# Editing a minibinder against a SET domain methyltransferase

The starting design was a 92-residue minibinder that laid its fourth strand along a loop of its target, a SET domain-containing protein-lysine N-methyltransferase. All structures were computed, and each outcome came from comparing predicted interfaces, with nothing measured.

Target sequence: MNKDIIVKKSKINKKGVFAARDFNKGEVVLKWNPKILEKSEVQKLKDSQKHYLYENGKDKYFLMQSPEKFVNHSCEANTQVKNSCDVAVRDIKKGEEITSDYGKGGSISFVCQCGSKNCRGVIK

Starting binder: GNERRMLVNKLAPRVAREILRVLKTGEARYVEMPDGYRIRIVQYGDVVELELERDGKIKARIPIPINERLERLSAAERMAKLALTFLLEQLQ

Backbone model:
Amino acid sequence: MNKDIIVKKSKINKKGVFAARDFNKGEVVLKWNPKILEKSEVQKLKDSQKHYLYENGKDKYFLMQSPEKFVNHSCEANTQVKNSCDVAVRDIKKGEEITSDYGKGGSISFVCQCGSKNCRGVIK
Amino acid sequence: GNERRMLVNKLAPRVAREILRVLKTGEARYVEMPDGYRIRIVQYGDVVELELERDGKIKARIPIPINERLERLSAAERMAKLALTFLLEQLQ
């Protein structure tokens, strides 16, 4: 059980990940524990599961699990992906939503509703 | 170009209304387009996906995450414009 974060209702999506304590810039906020899939297994996924699929660009496919699958995209994200972790890019206060910028990784394109001032609209 | 932008503006209000219907009923909706294309609007869990189809094949798709703002027609129309712009760009 991860004591440092809470999954609850988000203004970005139905669910989001929130800081349960303060984090300093550079801290690992969340280490992923995905299900690692072969290409043939990806083809068997339901469409609803495919939205949680992360392709690392090295023929590895991660099916994101709770809680990492609930980390929402923001165009003004407070974490970045490093070594299968969400790492703080600035200080994060308790109660803030933990967000990542999906457009800097191998995510699918989507219409963004992060609400930030500099929202890019569509993440490609 | 200008033709694509005009088509987006023409279609976006109807696509927005169909998004709201999908959110209410859970049933897929369709918006017809020129040249044998159509937009299939479908909910998959926490997203509404717009699928650009022709001849029974999906040519492009883009999900829109569902949140409380998407239930408002004005927000749905803004999201539809973004989604349609992306989808029509894939036809080049």
């Amino acid at each position: 059980m991860n004591k440092d974060i809470i999954v609850k209702k988000s203004k970005i999506n139905k669910k989001g990940v929130f800081a349960a304590r303060d984090f300093n810039k550079g801290e690992v906020v969340l280490k992923w524990n995905p299900k690692i899939l072969e290409k043939s297994e990806v083809q068997k996924l339901k469409d609803s599961q495919k939205h949680y699929l992360y392709e690392n660009g090295k023929d590895k496919y991660f099916l994101m699990q709770s809680p990492e699958k609930f980390v929402n995209h923001s165009c003004e994200a407070n974490t970045q992906v490093k070594n299968s972790c969400d790492v703080a890019v600035r200080d994060i206060k308790k109660g803030e939503e933990i967000t990542s910028d999906y457009g800097k990784g191998g995510s699918i394109s989507f219409v963004c509703q992060c609400g930030s001032k500099n929202c890019r609209g569509v993440i490609k | 170009g200008n033709e694509r932008r005009m088509l987006v503006n023409k279609l976006a209000p109807r696509v927005a209304r169909e998004i709201l219907r999908v959110l209410k009923t859970g049933e897929a909706r369709y918006v017809e387009m020129p040249d044998g294309y159509r937009i299939r609007i479908v909910q998959y869990g926490d997203v509404v996906e717009l699928e650009l189809e022709r001849d029974g094949k999906i040519k492009a798709r883009i999900p829109i995450p569902i949140n409380e703002r998407l239930e408002r027609l004005s927000a749905a129309e803004r999201m539809a414009k973004l989604a349609l712009t992306f989808l029509l760009e894939q036809l080049q």

On that strand, binder Ile62, Pro63 and Ile64 together covered target His51, Ile108, Phe110, Val111 and Val122. Binder Pro65 and the following loop met target residues from Lys9 to Lys14, as well as Gln113. To one side, binder Tyr44 leaned on target Asp47 and Ser48, and binder Asp46 formed a salt bridge with target Lys14. The binder's second helix contributed Met79, Leu82, Phe86 and Glu89, which faced target residues between Ser109 and Lys124.

Each candidate was made from the best binder so far, the current lead, and compared with it.

## 1. P63I

Binder Pro63, in the fourth strand, rested against target His51, Ile108 and Phe110 and paired its backbone with Val111. Isoleucine here was predicted to improve binding, and the candidate became the current lead.

Ile63 kept those contacts and added a backbone hydrogen bond to target Ser109, while its neighbors Arg61 and Ile62 reached target Ile108 and Ser109, respectively. Proline has no amide hydrogen to donate, so replacing it probably let the strand pair more fully.

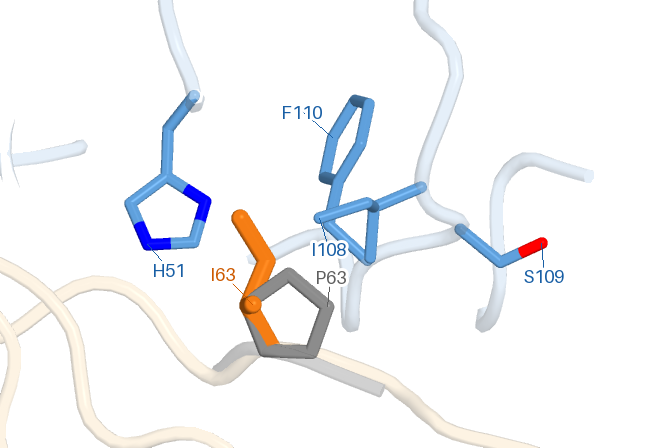
P63I beside target His51, Ile108, Ser109 and Phe110, with the old side chain gray, the new one orange and target residues blue. These views use one predicted model apiece and draw its polar contacts as dashes; a bond that most other predictions lack is treated as absent in the text.

## 2. E49Y+I62Y+N67L

Binder Glu49 grazed target Ile108, Ile62 nestled among target Ser109, Phe110, Val111 and Val122, and Asn67 hydrogen-bonded to target Ile12 and Gln113. Together, the edits were predicted to impair binding severely.

The candidate could not be placed reliably on the target, so its contacts were unknown. Tyrosine may have crowded the space around position 62, and leucine's side chain cannot hydrogen-bond, but neither edit was isolated.

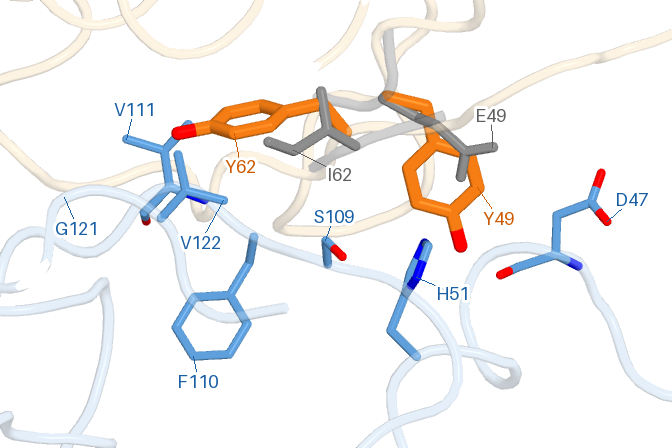
I62Y and E49Y overlaid on the earlier design's pose, near target His51, Phe110, Val111 and Val122.

## 3. E49D

In the binder's third strand, Glu49 had only a glancing contact with target Ile108. Shortening it to aspartate left predicted binding about the same, and the edit was not kept. Asp49 found no consistent partner, suggesting that the original contact had mattered little.

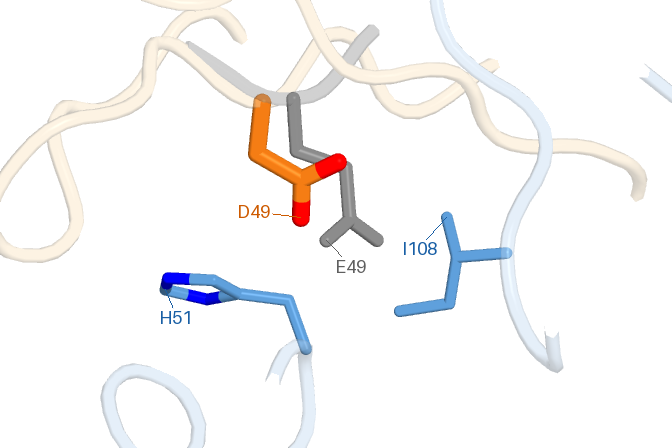
E49D with target His51 and Ile108.

## 4. P65N+I66L+A83L

Binder Pro65 lay against target Asn13 and bonded through its backbone to Gln113. Binder Ile66 paired with the backbone of target Lys14, and Ala83 just reached target Val111. This combination was predicted to impair binding.

Asn65 preserved proline's contacts, but Leu66 touched target Lys14 without the backbone bond. Leu83 settled onto target Val111 as binder Ile62 lost it. The larger helix residue may have displaced existing packing, though the loop change could also have been responsible.

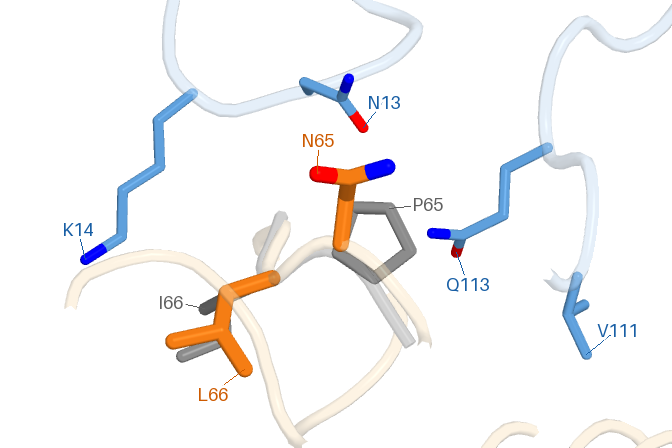
P65N and I66L near target Asn13, Lys14, Val111 and Gln113.

## 5. D46L

From a binder loop, Asp46 touched target Lys14 and paired with its charge. The prediction for leucine was impaired binding. Leu46 still met Lys14 and also reached target Phe70, but the salt bridge was gone. The added hydrophobic contact apparently did not repay the loss of a polar interaction.

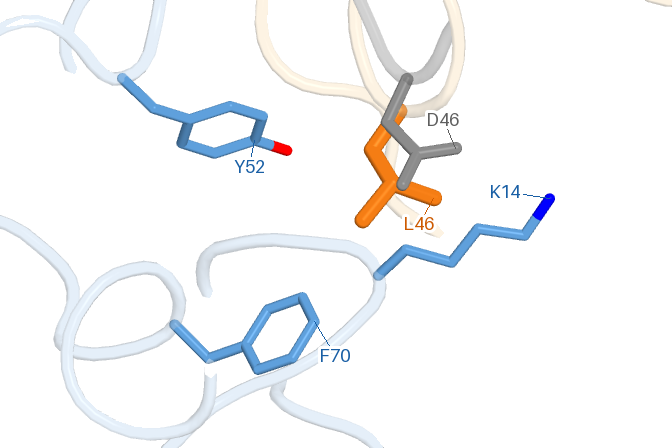
D46L among target Lys14, Tyr52 and Phe70.

## 6. Q90E

Gln90, on the binder's second helix, had no lasting contact with the target. With glutamate there, predicted binding was essentially unchanged, and the current lead stayed. Glu90 also lacked a partner, so its charge was probably too distant to matter.

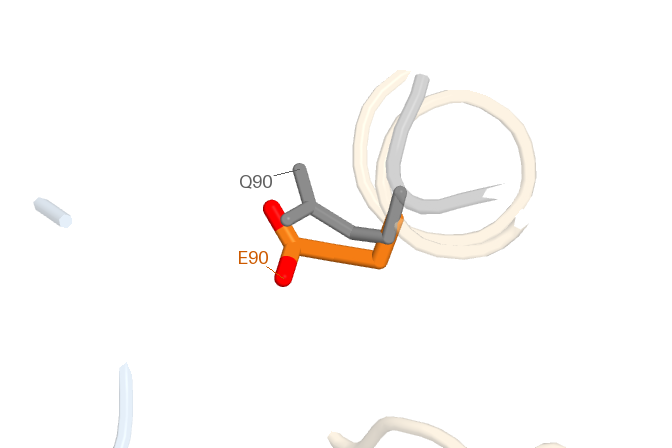
Q90E, with no target residue close enough to be drawn.

## 7. E53K

This edit reversed the charge of binder Glu53, a third-strand residue that did not steadily engage the target. It was predicted to make little difference to binding and was set aside. Lys53 remained unengaged. Elsewhere, binder Ile66 gained packing against target Lys14 and binder Ile63 lost target His51, shifts that seemed to have little net effect.

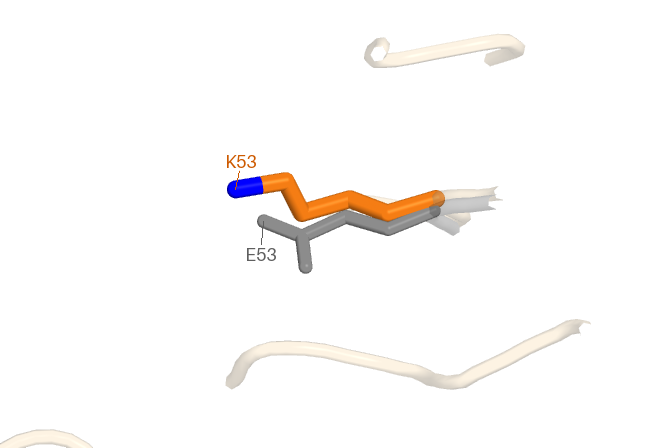
E53K, with no target residue within drawing distance.

## 8. Y44F+I63L+F86I

Binder Tyr44 touched target Asp47, Ile63 covered target His51, Ile108 and Phe110, and Phe86 spanned target Ser109, Val122 and Lys124. The three edits were predicted to impair binding.

Phe44 and Leu63 retained their predecessors' contacts, whereas Ile86 no longer reached Ser109. Binder Ile62 also lost target Val111, and binder Arg69 lost its bonds to the target backbone at Lys11 and Gln113. Removing the broad ring at position 86 was a plausible cause, although it was not tested alone.

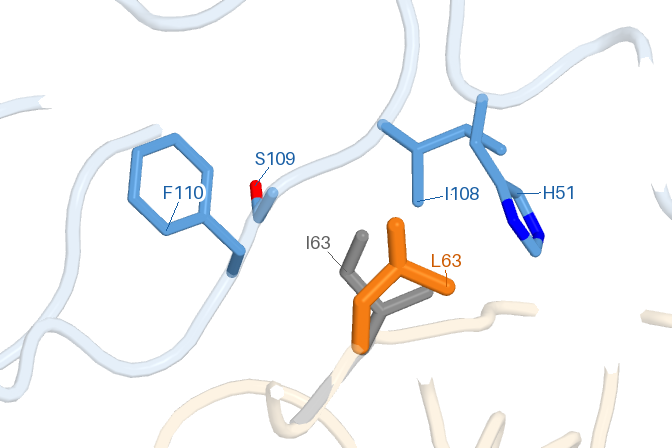
I63L against target His51, Ile108, Ser109 and Phe110.

## 9. G45Y+I63A+E68W

Binder Gly45 skimmed target Ser48, Ile63 sat on target His51, Ile108 and Phe110, and Glu68 formed a salt bridge with target Lys9. Modelled binding was impaired in this candidate.

Tyr45 hydrogen-bonded to target Lys14 and Lys15. Ala63 kept its backbone pairing but packed only against Phe110, and Trp68 met target Lys11 instead of Lys9. Binder Asp46 also exchanged its salt bridge for a hydrogen bond to target Tyr52. The lost charge pairs or thinner packing may have outweighed the new bonds.

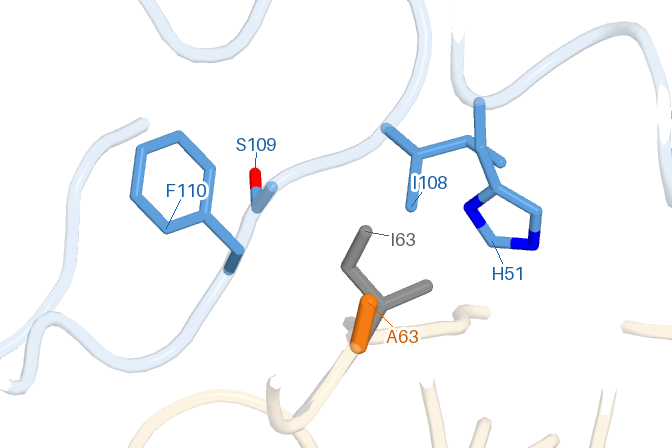
I63A beside target His51, Ile108, Ser109 and Phe110.

## 10. E49D+E53K

Two earlier edits were combined, at binder Glu49, which brushed target Ile108, and Glu53, which had no regular partner. Predicted binding held about level, and the current lead was retained. Neither new residue engaged the target consistently, in keeping with their behavior as single edits.

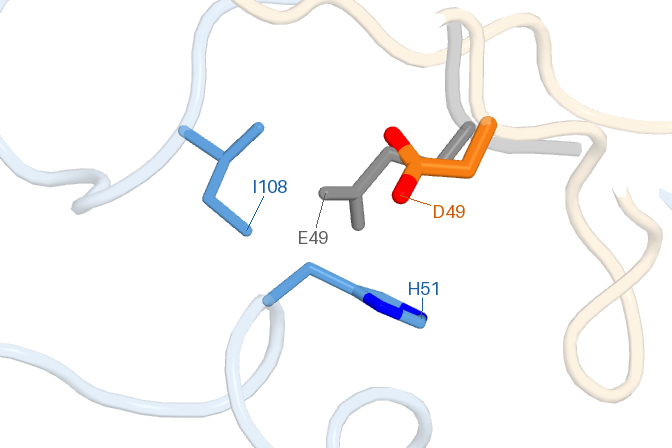
E49D near target His51 and Ile108.

## 11. P65L+N67D

Binder Pro65 and Asn67 both touched target Asn13 and hydrogen-bonded to Gln113, and Asn67 also bonded to the backbone of target Ile12. Replacing the pair was predicted to impair binding greatly.

Leu65 and Asp67 made only faint contacts. Binder Ile66 lost its backbone bond to target Lys14, and packing loosened at binder Asp46 and Glu68. Proline's rigidity and asparagine's hydrogen-donating amide may together have held this loop against the target.

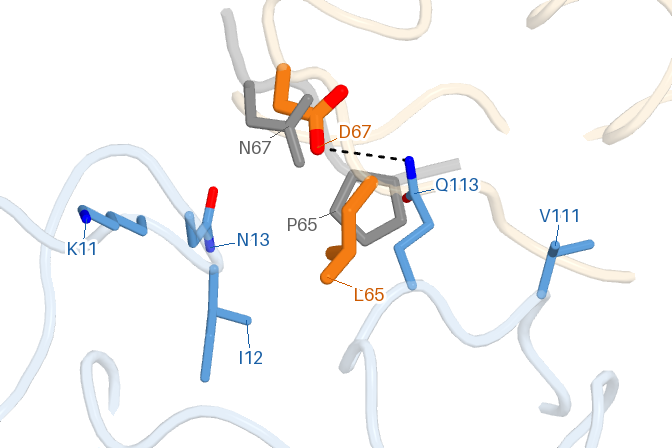
P65L and N67D with target Lys11, Ile12, Asn13 and Gln113.

## 12. Q43E+E49D+M79N

Binder Gln43 had no stable partner, Glu49 lightly touched target Ile108, and Met79 lay over target Val111 and Gln113. This set was predicted to improve binding, and all three edits entered the current lead.

Asn79 kept methionine's contacts and added a hydrogen bond to Gln113, while Glu43 just reached target Lys14. Binder Gly45 also bonded to Lys14, and binder Asp46 traded its salt bridge for hydrogen bonds to target His51 and Tyr52. The richer polar network probably helped. Since E49D alone had been neutral, the other two edits were the likelier contributors, but they could not be separated.

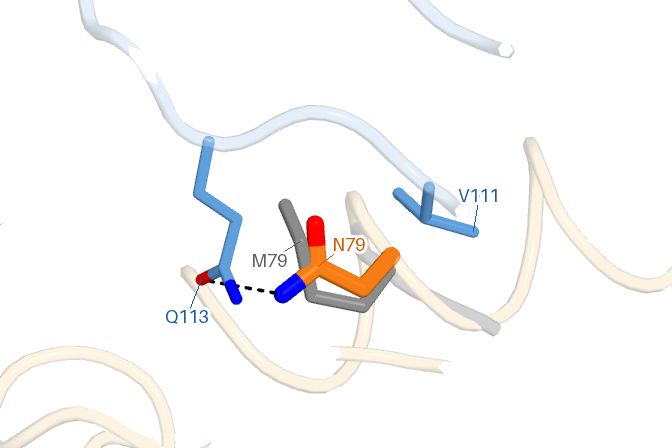
M79N next to target Val111 and Gln113.

## 13. D46W

Binder Asp46 now touched target Lys14 and hydrogen-bonded to His51 and Tyr52. Tryptophan in its place was predicted to impair binding. Trp46 spread over target Lys14, Lys15 and Phe70 but made neither bond. As with leucine, this site appeared to prefer a small, acidic hydrogen-bond acceptor to extra hydrophobic surface.

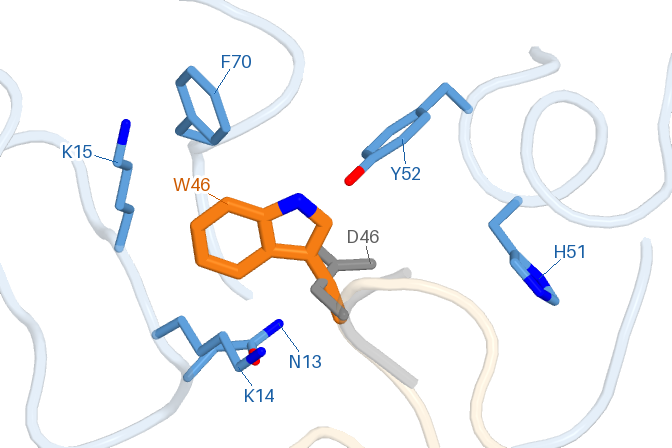
D46W among target Lys14, Lys15, His51, Tyr52 and Phe70.

## 14. Y44H+I63Y

Binder Tyr44 hydrogen-bonded to target Asp47 and touched Ser48, while Ile63 lay on target His51, Ile108 and Phe110. An improvement in binding was predicted, making this candidate the current lead.

His44 kept only the packing against Asp47. Tyr63 preserved the backbone pairing and extended its packing to target Ser109. Binder Pro65 reached target Phe110, though binder Arg61 drew near the like charge of target Lys50. The aromatic ring may have fitted this surface better, but the gain belonged to the two edits jointly.

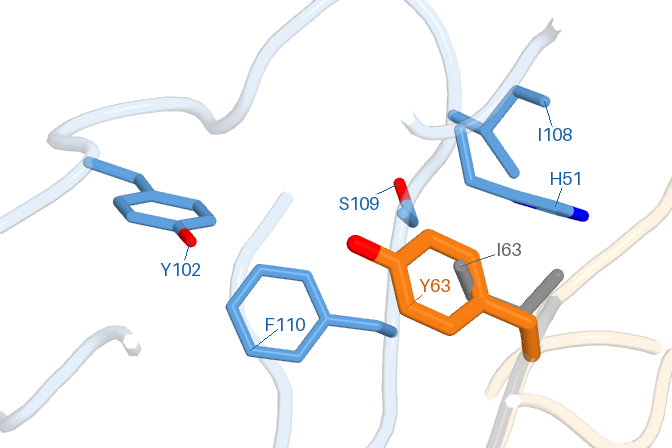
I63Y with target His51, Tyr102, Ile108, Ser109 and Phe110.

## 15. D49E+I62L+R78F

In the current lead, Asp49 hydrogen-bonded to target His51, Ile62 contacted target Ser109, Phe110, Val111 and Val122, and Arg78 bonded to the backbone of target Cys112. The edits had no clear effect on predicted binding and were dropped.

Glu49 and Phe78 lacked steady partners, and Leu62 lost Val122. New contacts from binder Pro65 and Asn67 to target Gln113, and from binder His44 to target Ser48, may have compensated.

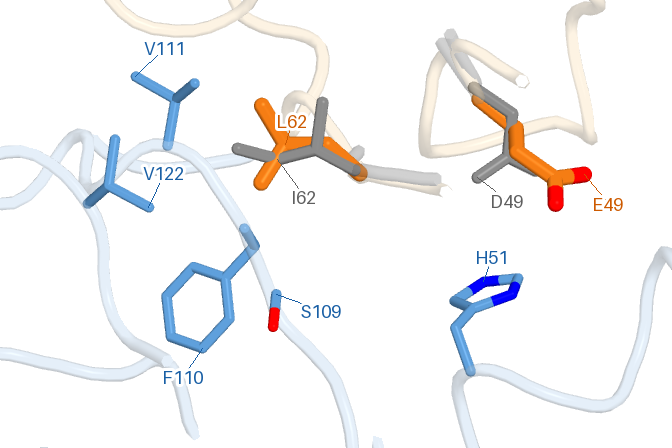
I62L and D49E near target His51, Phe110, Val111 and Val122.

## 16. Y63R

Binder Tyr63 lay across target His51, Ile108, Ser109 and Phe110. Substituting arginine was predicted to impair binding.

Arg63 held the backbone bonds and all the packing except that with Ser109. Binder Glu43 ceded its salt bridge with target Lys14 to binder Asp46, which lost its bond to target Tyr52. A positive charge probably suited this largely nonpolar patch poorly, particularly with target Lys50 nearby.

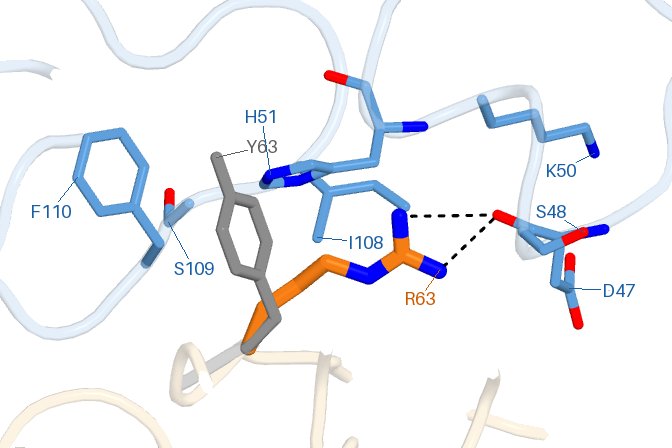
Y63R with target Lys50, His51, Ile108, Ser109 and Phe110.

## 17. G45R+Y63I+P65E

Binder Gly45 grazed target Lys14 and Ser48, Tyr63 covered the patch around target Phe110, and Pro65 met target Asn13, Phe110 and Gln113. Here the prediction was sharply impaired binding.

Arg45 bonded through its backbone to Lys14, Ile63 stopped packing against target Ser109, and Glu65 hydrogen-bonded to Asn13 but left Phe110. The salt bridge from binder Glu43 to target Lys14 disappeared. Isoleucine had served in earlier leads, so the loss of proline or the new positive charge near Lys14 seemed likelier to explain so large a drop.

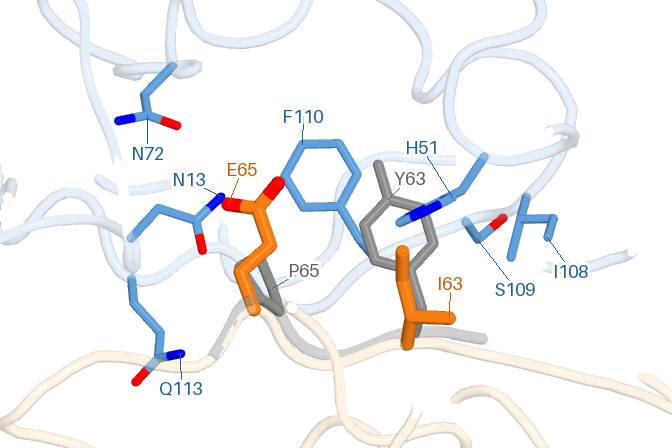
Y63I and P65E near target Asn13, His51, Phe110 and Gln113.

## 18. P65F+N67D

Binder Pro65 rested on target Asn13 and Phe110, and Asn67 hydrogen-bonded to the target backbone at Lys11 and Ile12. The pair of edits was predicted to impair binding.

Phe65 reproduced proline's contacts, but Asp67 merely touched Asn13, and binder Glu43 lost its salt bridge. Aspartate's charged side chain cannot donate hydrogen bonds to backbone carbonyls, which may have mattered both here and in candidate 11. In both cases, however, proline was also removed.

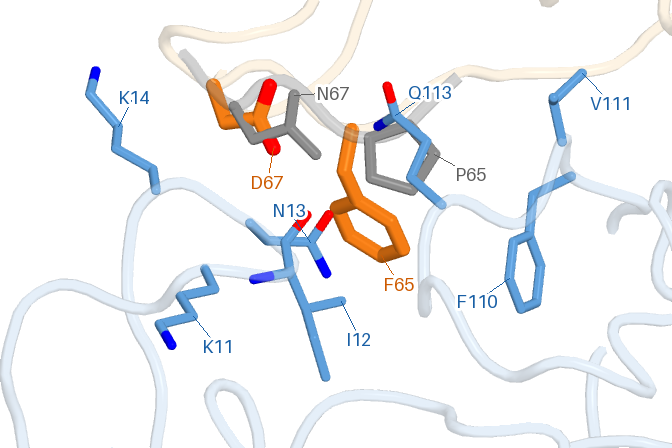
P65F and N67D beside target Lys11, Ile12, Asn13 and Phe110.

## 19. Y63A+E77R

Binder Tyr63 contacted target His51, Ile108, Ser109 and Phe110, whereas Glu77, in the binder's second helix, had no persistent partner. Binding was predicted to stay about the same, so the current lead stood.

Ala63 packed only against Phe110 but kept its backbone bonds to target Ser109 and Val111, and Arg77 remained unengaged. The contacts did not explain why losing the ring cost so little. Backbone pairing may have mattered more than side-chain size, or E77R may have compensated indirectly.

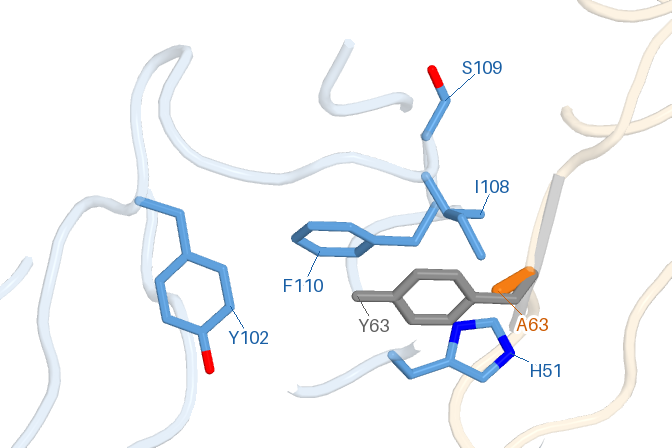
Y63A with target His51, Tyr102, Ile108, Ser109 and Phe110.

## The resulting design

Candidate 14 was the best overall. It carried Q43E+Y44H+E49D+P63Y+M79N relative to the start, a combination predicted to improve binding greatly, and its interface was modelled with confidence.

Final binder: GNERRMLVNKLAPRVAREILRVLKTGEARYVEMPDGYRIRIVEHGDVVDLELERDGKIKARIYIPINERLERLSAAERNAKLALTFLLEQLQ

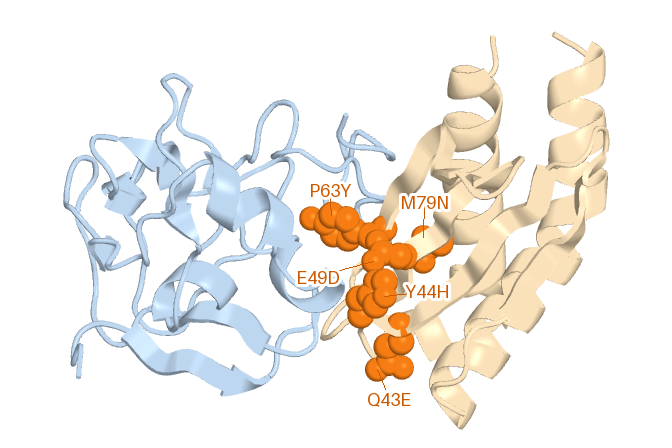
The whole final complex, with the target pale blue, the binder pale orange and side chains that differ from the start as orange spheres.

## What this target wants from a binder

The predictions favored a binder strand whose backbone paired with target Ser109 and Val111, which called for a residue other than proline at position 63. The best design had tyrosine there, although alanine was tolerated in one combination. Hydrophobic binder residues Ile62, Ile64, Leu82 and Phe86 covered the surface around target Val111 and Val122.

Around that core, the favored designs were polar. Binder Glu43, Glu68 and Glu89 paired with target Lys14, Lys9 and Lys124, respectively, while binder Asp46 and Asp49 bonded to target Tyr52 and His51. Binder Asn79 offered an amide to target Gln113, and rigid Pro65 led into the loop where Asn67 bonded to the target backbone.

The clearest things to avoid, each shown by single edits, were large hydrophobic residues at binder position 46 and arginine or proline at 63. Every candidate that replaced Pro65 or Asn67 also had poorer predicted binding, as did those carrying I62Y, E68W or F86I, but these warnings rested on combined edits and were less certain.